A binder for this site has to cover nonpolar side chains that lie among charged and polar ones, where burying the wrong group carries a cost. The target is a winged helix-turn-helix transcriptional regulator from Bacteroidota, and the binder is a helical 90-residue minibinder. All structures and binding outcomes here are computed, and none is measured.

Target sequence: MSNVKFVEPVNDPVKAKNDPVNDQVNDSVKSKILQHLKQNPKANYRELADKTGFSTATIKRHIQELKKMRIIERIGSDKTGYWKIVD

Starting binder, which serves as the first lead: DLSLEEILEEIRKKGDILSSLNDLIDKVYEYLVRNKGVAVPKEYVQRKIRRAYLIAVMNANSYEAQFRIFAREVRKVVKKIIEEAEKQNQ

Co-folded model of the target and the binder:
Amino acid sequence: MSNVKFVEPVNDPVKAKNDPVNDQVNDSVKSKILQHLKQNPKANYRELADKTGFSTATIKRHIQELKKMRIIERIGSDKTGYWKIVD
Amino acid sequence: DLSLEEILEEIRKKGDILSSLNDLIDKVYEYLVRNKGVAVPKEYVQRKIRRAYLIAVMNANSYEAQFRIFAREVRKVVKKIIEEAEKQNQ
């Protein structure tokens, strides 16, 4: 039988059923994006990536999710507008 | 016909507040209209629940903590809507 031994440790997996690592990372990305947009509503994807430490692809994906759910809204053009956060 | 706490628990189990937000908005709106008789614009409920999400995500870093804040803010919104409707009916 085998059990052998086995891995250890992995531990308990995971409480994570309640807070998986992936979900915590997603929550942290949106939180950082929103905090920076509150301070600089004109930030573009590259500025957000630089300030948050995430890739521009990650920033773009989370911005689109926030926009789809109307937590933020693009006011004006892509070049000269800004992000409005829901009041 | 679910209570507000049953609605919140269904959303908690899904593990992601943002992806469930429109479903929650619909259920909270119907709860207010059908079960409490409140005539409130759906857009007002949408805005207040989106605001509850914003407060939650900016004030906590884990899903569990974010959901606790979110649910607290949703309960406050519902309570205020019902109280304002009751004042205007006398």
């Amino acid at each position: 039988m085998s059990n052998v031994k086995f891995v250890e440790p992995v531990n308990d997996p995971v409480k994570a059923k309640n807070d998986p690592v992936n979900d915590q990372v997603n929550d942290s990305v949106k939180s950082k994006i929103l905090q920076h947009l509150k301070q600089n509503p004109k930030a573009n994807y590259r500025e957000l990536a630089d300030k948050t430490g995430f890739s521009t692809a990650t920033i773009k994906r989370h911005i689109q999710e926030l926009k789809k759910m109307r937590i933020i809204e693009r006011i004006g053009s892509d070049k000269t507008g800004y992000w409005k956060i829901v009041d | 016909d679910l209570s507000l706490e049953e609605i919140l628990e269904e959303i908690r189990k899904k593990g992601d507040i943002l992806s469930s937000l429109n479903d929650l908005i619909d259920k909270v709106y119907e709860y207010l209209v059908r079960n409490k008789g409140v005539a409130v614009p759906k857009e007002y409920v949408q805005r207040k629940i989106r605001r509850a999400y914003l407060i939650a995500v900016m004030n906590a870093n884990s899903y569990e903590a974010q959901f606790r804040i979110f649910a607290r803010e949703v309960r406050k919104v519902v309570k205020k809507i019902i109280e304002e409707a009751e004042k205007q009916n006398q």

The first design is Val57Leu+Tyr63Ser. Val57, in the binder's third helix, rests against target Ser31 and makes a backbone hydrogen bond to it, while Tyr63, in the fourth helix, has no lasting contact. Introducing the pair brings a predicted decline in binding. Leu57 extends to target Lys30 and Leu34, and binder Gln66 gains a hydrogen bond to Ser31, so the contacts offer no obvious cause.

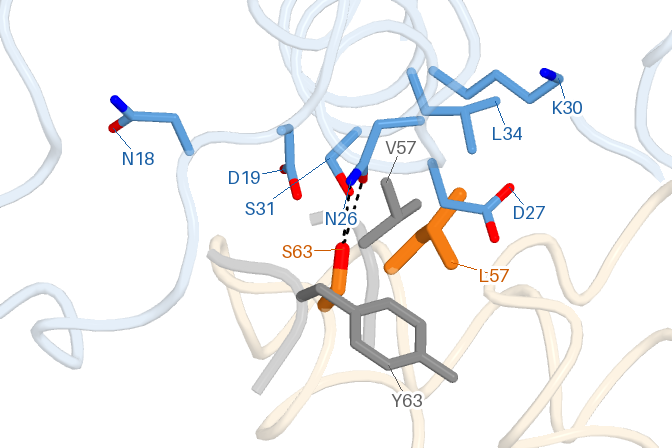
Val57Leu+Tyr63Ser near target Lys30, Ser31 and Leu34, with old side chains in gray, new ones in orange and target residues in blue. Here and below, any dashes link polar atoms that lie close in one sampled model; the discussion ignores those that don't recur across predictions.

Tyr63Ser alone removes the same ring, which has no regular partner on the target. Predicted binding drops, although Ser63 now meets target Gln24. This swap could therefore account for the previous loss, perhaps because tyrosine supports the binder's own fold.

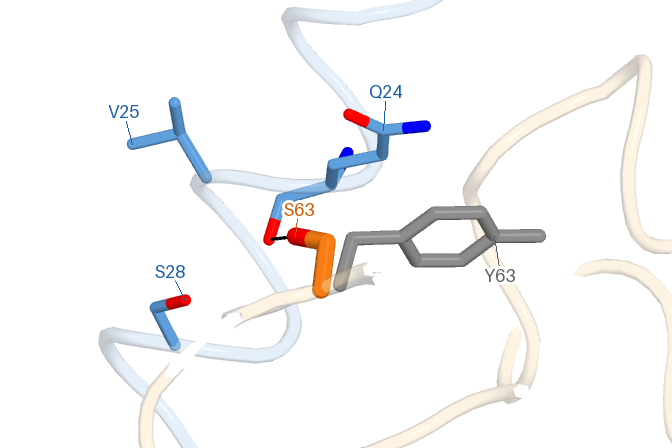
Tyr63Ser near target Gln24, Val25 and Ser28, with the old binder overlaid on the new pose.

Leu18Glu+Tyr63Asp changes that tyrosine along with Leu18, which lies in the binder's second helix against target Lys30, Glu65, Leu66, Met69 and Ile71. The variant's modelled hold is far weaker. The binder docks differently, with Glu18 beside target Asp27 and hydrogen-bonded to the Ser28 backbone. A carboxylate probably suits leucine's largely nonpolar patch poorly, though Asp63 may share the blame.

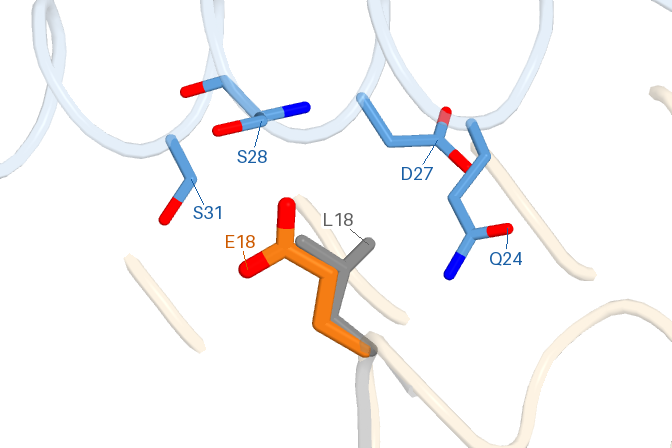
Leu18Glu near target Asp27 and Ser28, with the old binder overlaid on the new pose.

Leu54Asn+Ser62Asp alters a third-helix leucine seated on target Leu34 and Ile85, and a loop serine that grazes target Gln24. With these swaps the design ends up a much weaker predicted binder. The pose moves, Asn54 hydrogen-bonds to the target's Val86 backbone, and binder Leu18 leaves target Leu66. One polar bond seems a poor trade for hydrophobic packing, but the added charge at 62 may also matter.

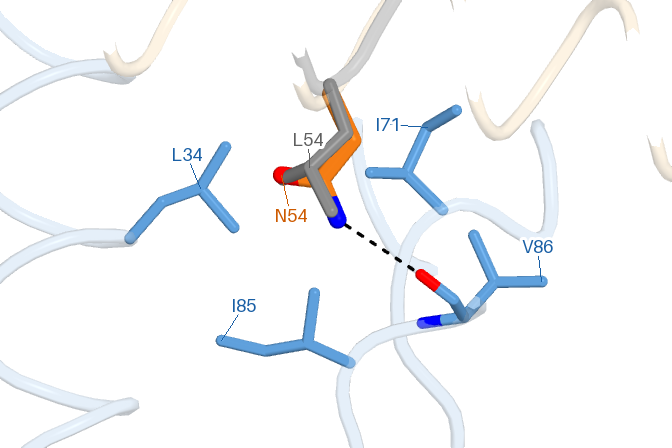
Leu54Asn near target Leu34, Ile71, Ile85 and Val86.

Leu18Asn+Tyr53Met replaces two binder residues that share target Ile71, one being the leucine that also covers Leu66 and Met69. The variant is predicted to bind far less strongly than the current lead. No reliable arrangement of the complex emerges. Losing a nonpolar side chain and an aromatic ring from the same patch is a plausible cause.

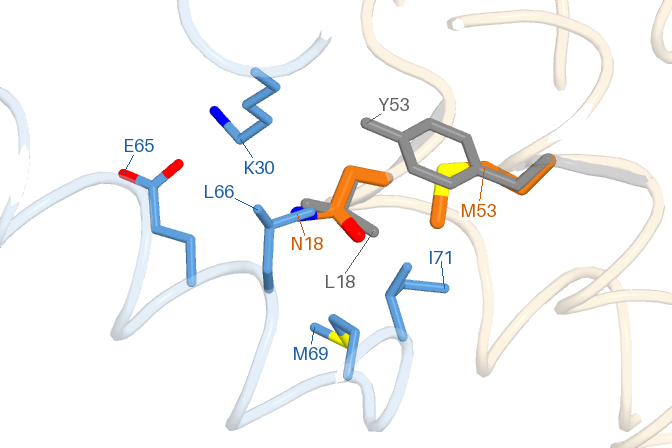
Leu18Asn+Tyr53Met overlaid on the earlier pose, near target Leu66, Met69 and Ile71.

Met58His acts on a third-helix residue lying against target Leu34 and Gln35. The computed outcome is a large loss of engagement, and the binder's placement becomes uncertain. With no second swap involved, the inference is that a rigid, polar imidazole cannot replace a pliable nonpolar chain beside Leu34.

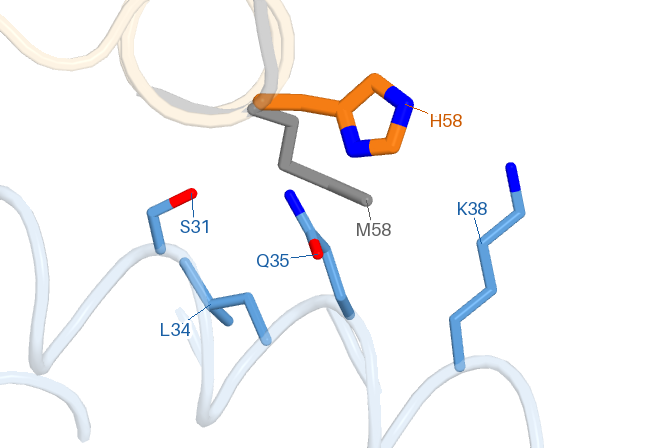
Met58His overlaid on the earlier pose, near target Leu34, Gln35 and Lys38.

Leu18Met+Arg50Phe pairs the leucine on the Met69 patch with a third-helix arginine. Binder Arg50 hydrogen-bonds to the target's Met69 backbone and lies along Arg70 and Ile71, despite sharing Arg70's charge. Introducing both gives a steep predicted decline, with no dependable pose. Methionine is a mild change, so suspicion falls on phenylalanine, which cannot donate that hydrogen bond, but neither is tested alone.

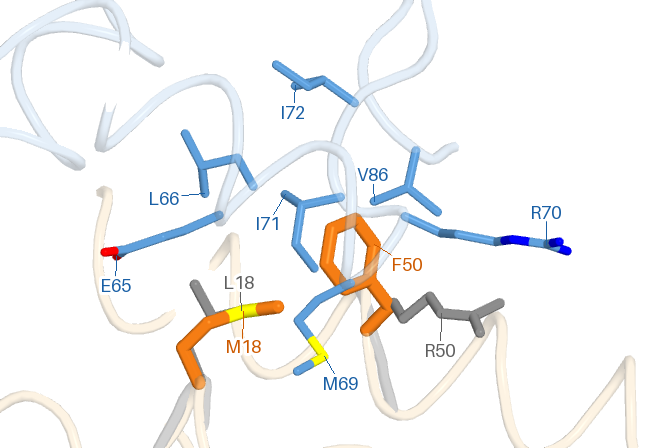
Leu18Met+Arg50Phe overlaid on the earlier pose, near target Leu66, Met69, Arg70 and Ile71.

Leu54Ile+Val57Leu changes the binder residue on target Leu34 and Ile85 and the one on Ser31. Predicted binding rises, and both swaps pass into the current lead. Ile54 now sits on target Ile71 and Ile85, while Leu57 covers Lys30, Ser31 and Leu34 and makes backbone hydrogen bonds to Ser31 and Gln35. Binder Asn61 and Gln66 gain hydrogen bonds to Gln35 and Ser31 respectively, although Leu18 loses target Leu66. The two side chains appear to divide the nonpolar surface more effectively, but the credit cannot be split.

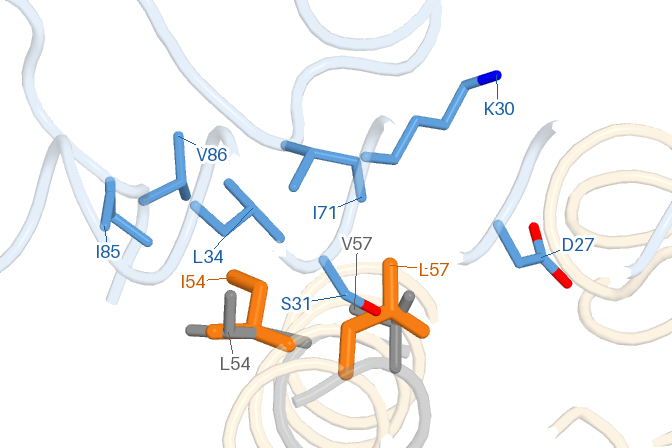
Leu54Ile+Val57Leu near target Lys30, Ser31, Leu34, Ile71 and Ile85.

Asp16Met removes a binder loop carboxylate that sits close to the like charge of target Asp27. In this variant the predicted hold is much weaker. Met16 only brushes Asp27, and binder Ile17 picks up target Asp23. Relief from repulsion should help, so these contacts leave the loss unexplained. Aspartate often caps the start of a helix and may do so here.

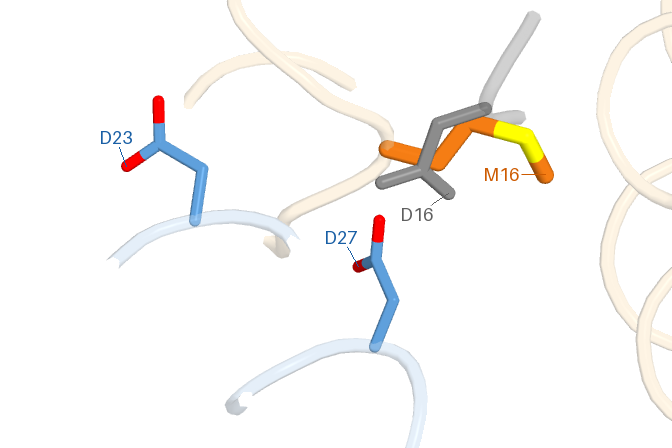
Asp16Met near target Asp23 and Asp27.

Tyr63Leu+Gln66Thr alters two fourth-helix residues, the tyrosine without a stable contact and the glutamine hydrogen-bonded to target Ser31. Swapping them in leaves a weaker predicted binder. Leu63 meets target Gln24, Thr66 scarcely reaches Asp27, and binder Asn61 loses its bond to Gln35. New bonds from binder Tyr53 to Asp27 and from Met58 to Gln35 do not compensate. Threonine may be too short to reach Ser31, and removing Tyr63 has already looked costly.

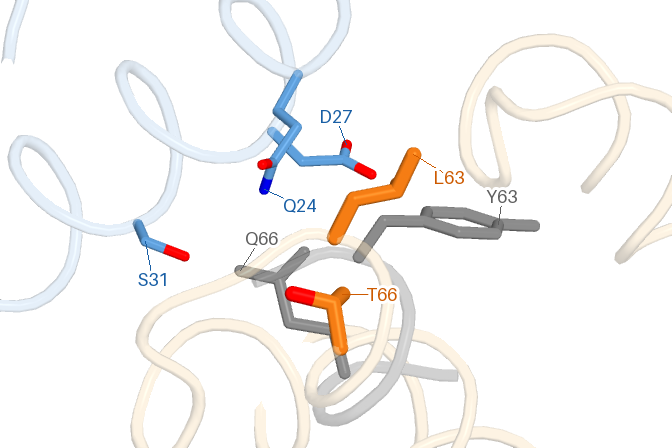
Tyr63Leu+Gln66Thr near target Gln24, Asp27 and Ser31.

Met58Leu+Lys87Ile involves the methionine now resting on target Leu34, Gln35 and Lys38, and a lysine near the binder's C-terminus that stays clear of the target. The variant is predicted to bind more strongly and becomes the current lead. Leu58 keeps the same partners, and Ile87 makes no lasting contact. Leucine may offer a less flexible nonpolar fit, though an indirect effect of Ile87 cannot be excluded.

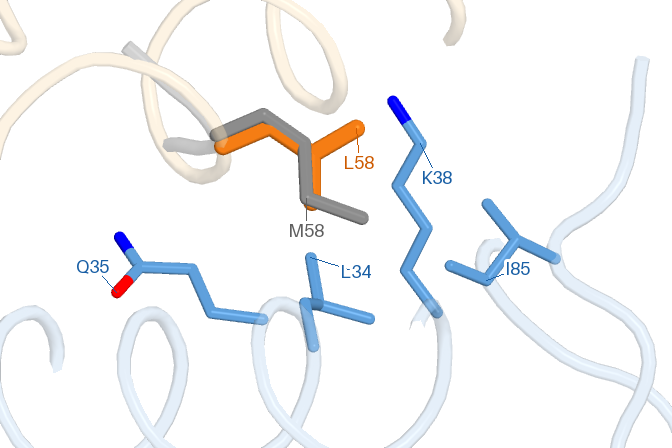
Met58Leu near target Leu34, Gln35, Lys38 and Ile85.

Arg50Asp+Ala60His reverses the binder charge beside target Arg70 and enlarges a loop alanine that skims target Ser31 and Gln35. The modelled result is a large loss, and no trustworthy pose is found. Aspartate could attract Arg70, but it lacks arginine's reach and cannot donate a hydrogen bond to the Met69 backbone. His60 might also crowd the target helix.

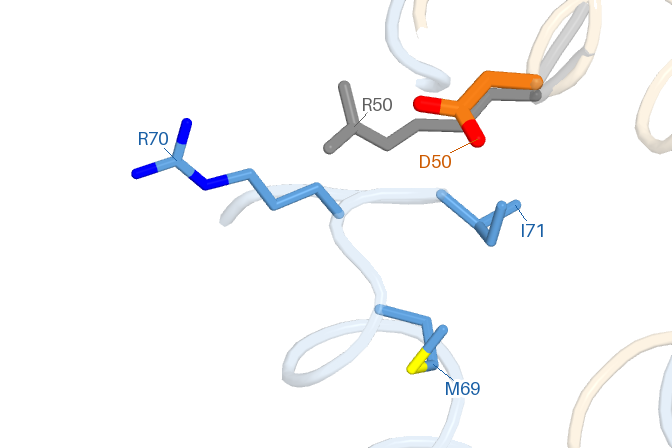
Arg50Asp overlaid on the earlier pose, near target Met69, Arg70 and Ile71.

Lys14Arg changes a residue in the binder's first helix that only grazes target Asp23. Introducing it produces no appreciable shift in predicted binding, and the current lead stands. Arg14 has no consistent target contact, as might be expected of a like-for-like charge at the rim.

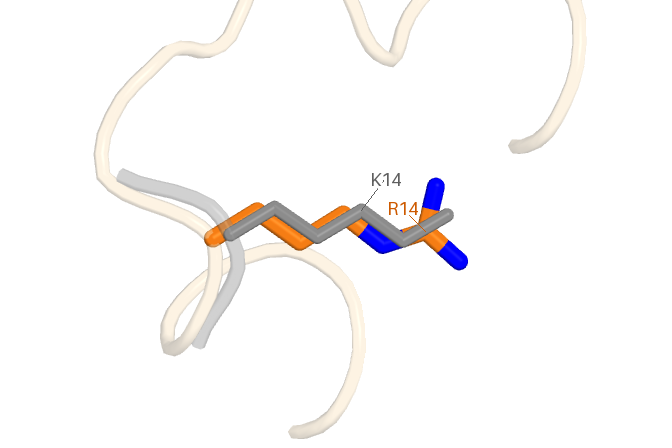
Lys14Arg, with no target residue near enough to be drawn.

Arg51Leu+Ile54Leu removes a third-helix arginine hydrogen-bonded to the target's Val86 backbone and reverts the isoleucine on target Ile71 and Ile85. Computed binding drops sharply. The binder slips, with Leu51 on target Asp87 and Leu54 on Leu34, Ile85 and Val86. Binder Arg47 bonds to the Asp87 backbone, while Leu57 and Asn61 lose their bonds to target Gln35. Either swap could have disturbed the helix's alignment.

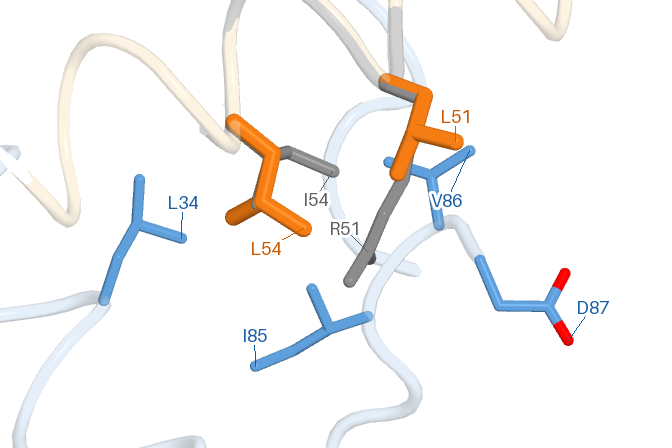
Arg51Leu+Ile54Leu near target Leu34, Ile85, Val86 and Asp87, with the old binder overlaid on the new pose.

Gly15Lys+Arg50Trp replaces a binder loop glycine in marginal contact with target Asp23 and Asp27, and the arginine bonded to the Met69 backbone. The variant's predicted hold is far weaker, and its position is unresolved. Tryptophan may be too bulky to take arginine's path, or the loop may depend on glycine's backbone freedom.

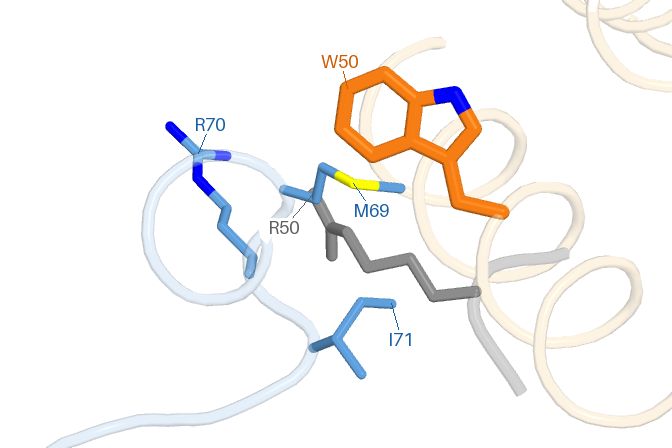
Arg50Trp near target Met69, Arg70 and Ile71.

Ile17Glu+Leu57Phe changes a second-helix residue with a backbone hydrogen bond to target Asp27, and the leucine spanning target Lys30, Ser31 and Leu34. Swapping in this pair yields a much poorer predicted binder with no credible pose. Glu17 would bring another negative charge toward Asp27, and Phe57 may be too large for its space. The two effects cannot be separated.

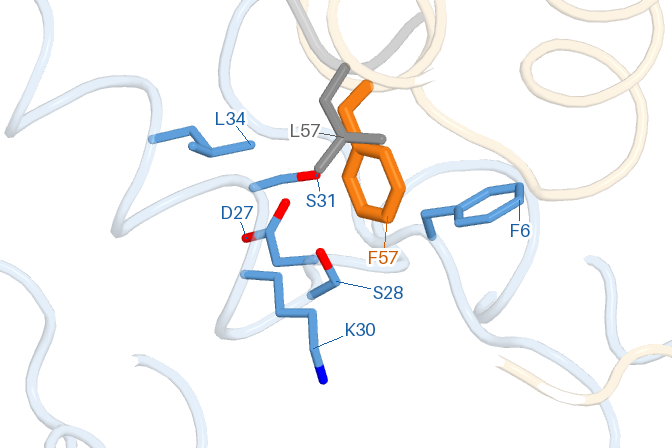
Leu57Phe near target Lys30, Ser31 and Leu34.

Leu57His places a smaller, polar ring where the binder's leucine covers target Lys30, Ser31 and Leu34. The variant is predicted to bind about as strongly as the current lead, which is retained. His57 gives up Lys30 and Leu34 but stays on Ser31, with backbone hydrogen bonds to Ser31 and Gln35. Binder Asn22 and Tyr53 gain target Met69 and Leu66 respectively, possibly offsetting the lost packing. Position 57 thus appears to tolerate polarity better than its neighbor 58.

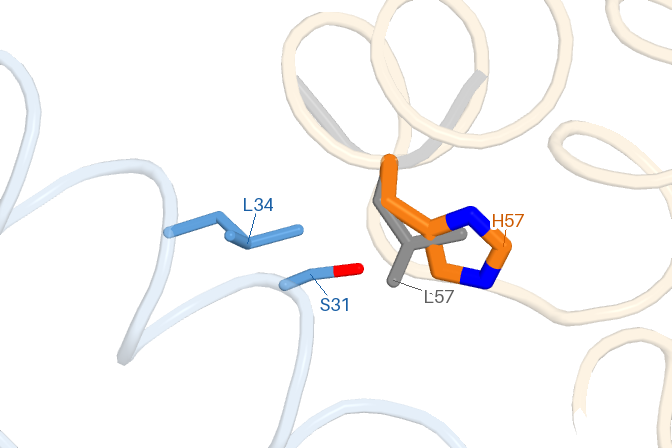
Leu57His near target Ser31 and Leu34, with the old binder overlaid on the new pose.

Leu18Phe enlarges the binder residue lying on target Lys30, Glu65, Met69 and Ile71. The predicted outcome is improved engagement, and the swap is kept. Phe18 retains those partners and adds a backbone hydrogen bond to target Asp27, while binder Ile17 settles against Asp27 and Asn22 against Met69. The broad ring probably fills this patch more fully and helps seat the second helix.

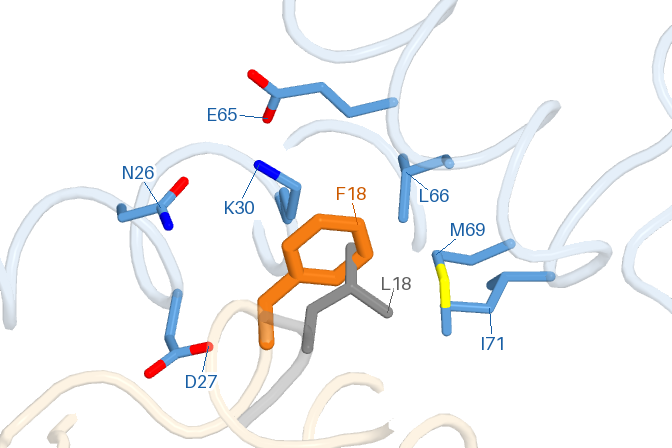
Leu18Phe near target Asp27, Lys30, Glu65, Met69 and Ile71.

This last design is the best overall, carrying Leu18Phe+Leu54Ile+Val57Leu+Met58Leu+Lys87Ile. It is predicted to bind far better than the starting binder, and its interface is modelled with confidence.

Final sequence: DLSLEEILEEIRKKGDIFSSLNDLIDKVYEYLVRNKGVAVPKEYVQRKIRRAYIIALLNANSYEAQFRIFAREVRKVVKKIIEEAEIQNQ

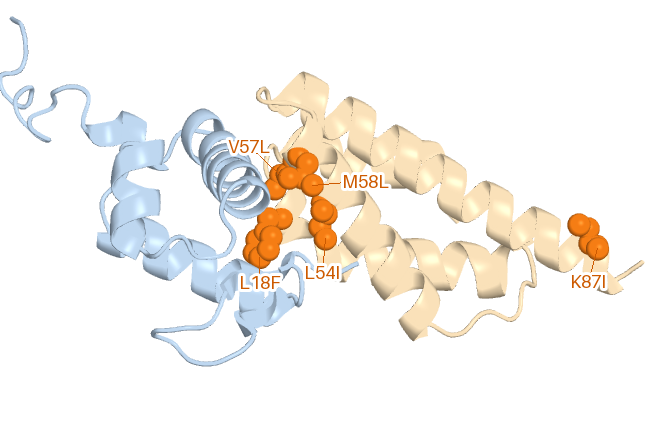
The whole final complex, with the target in pale blue, the binder in pale orange and side chains that differ from the start as orange spheres.

The predictions favor nonpolar side chains at binder positions 18, 54 and 58. Phenylalanine suits 18, over target Met69 and Ile71. Isoleucine at 54 covers target Ile71 and Ile85, and leucine at 58 covers Leu34 and the adjoining Gln35 and Lys38, although both arrive in paired swaps. Position 57, over target Ser31, accepts leucine or histidine.

Around this core, the favored design hydrogen-bonds to target Asp27 through binder Ile17, Phe18 and Tyr53, to Ser31 through Leu57, Ala60 and Gln66, and to Gln35 through Leu57 and Asn61. The predictions also support keeping binder Asp16 and Tyr63, which in the final model meet target Asn26 and Gln24 respectively. Binder Arg50 is worth retaining too, since every design lacking it fares far worse, though each carries a second swap.

The clearest swaps to avoid on predicted binding are Met58His, Asp16Met and Tyr63Ser, each unfavorable alone. Paired swaps also argue against polar residues at binder positions 18 and 54 and an acid at 17. Nearby like charges, as at binder Asp16 and Arg50, are not sufficient reason to replace a residue.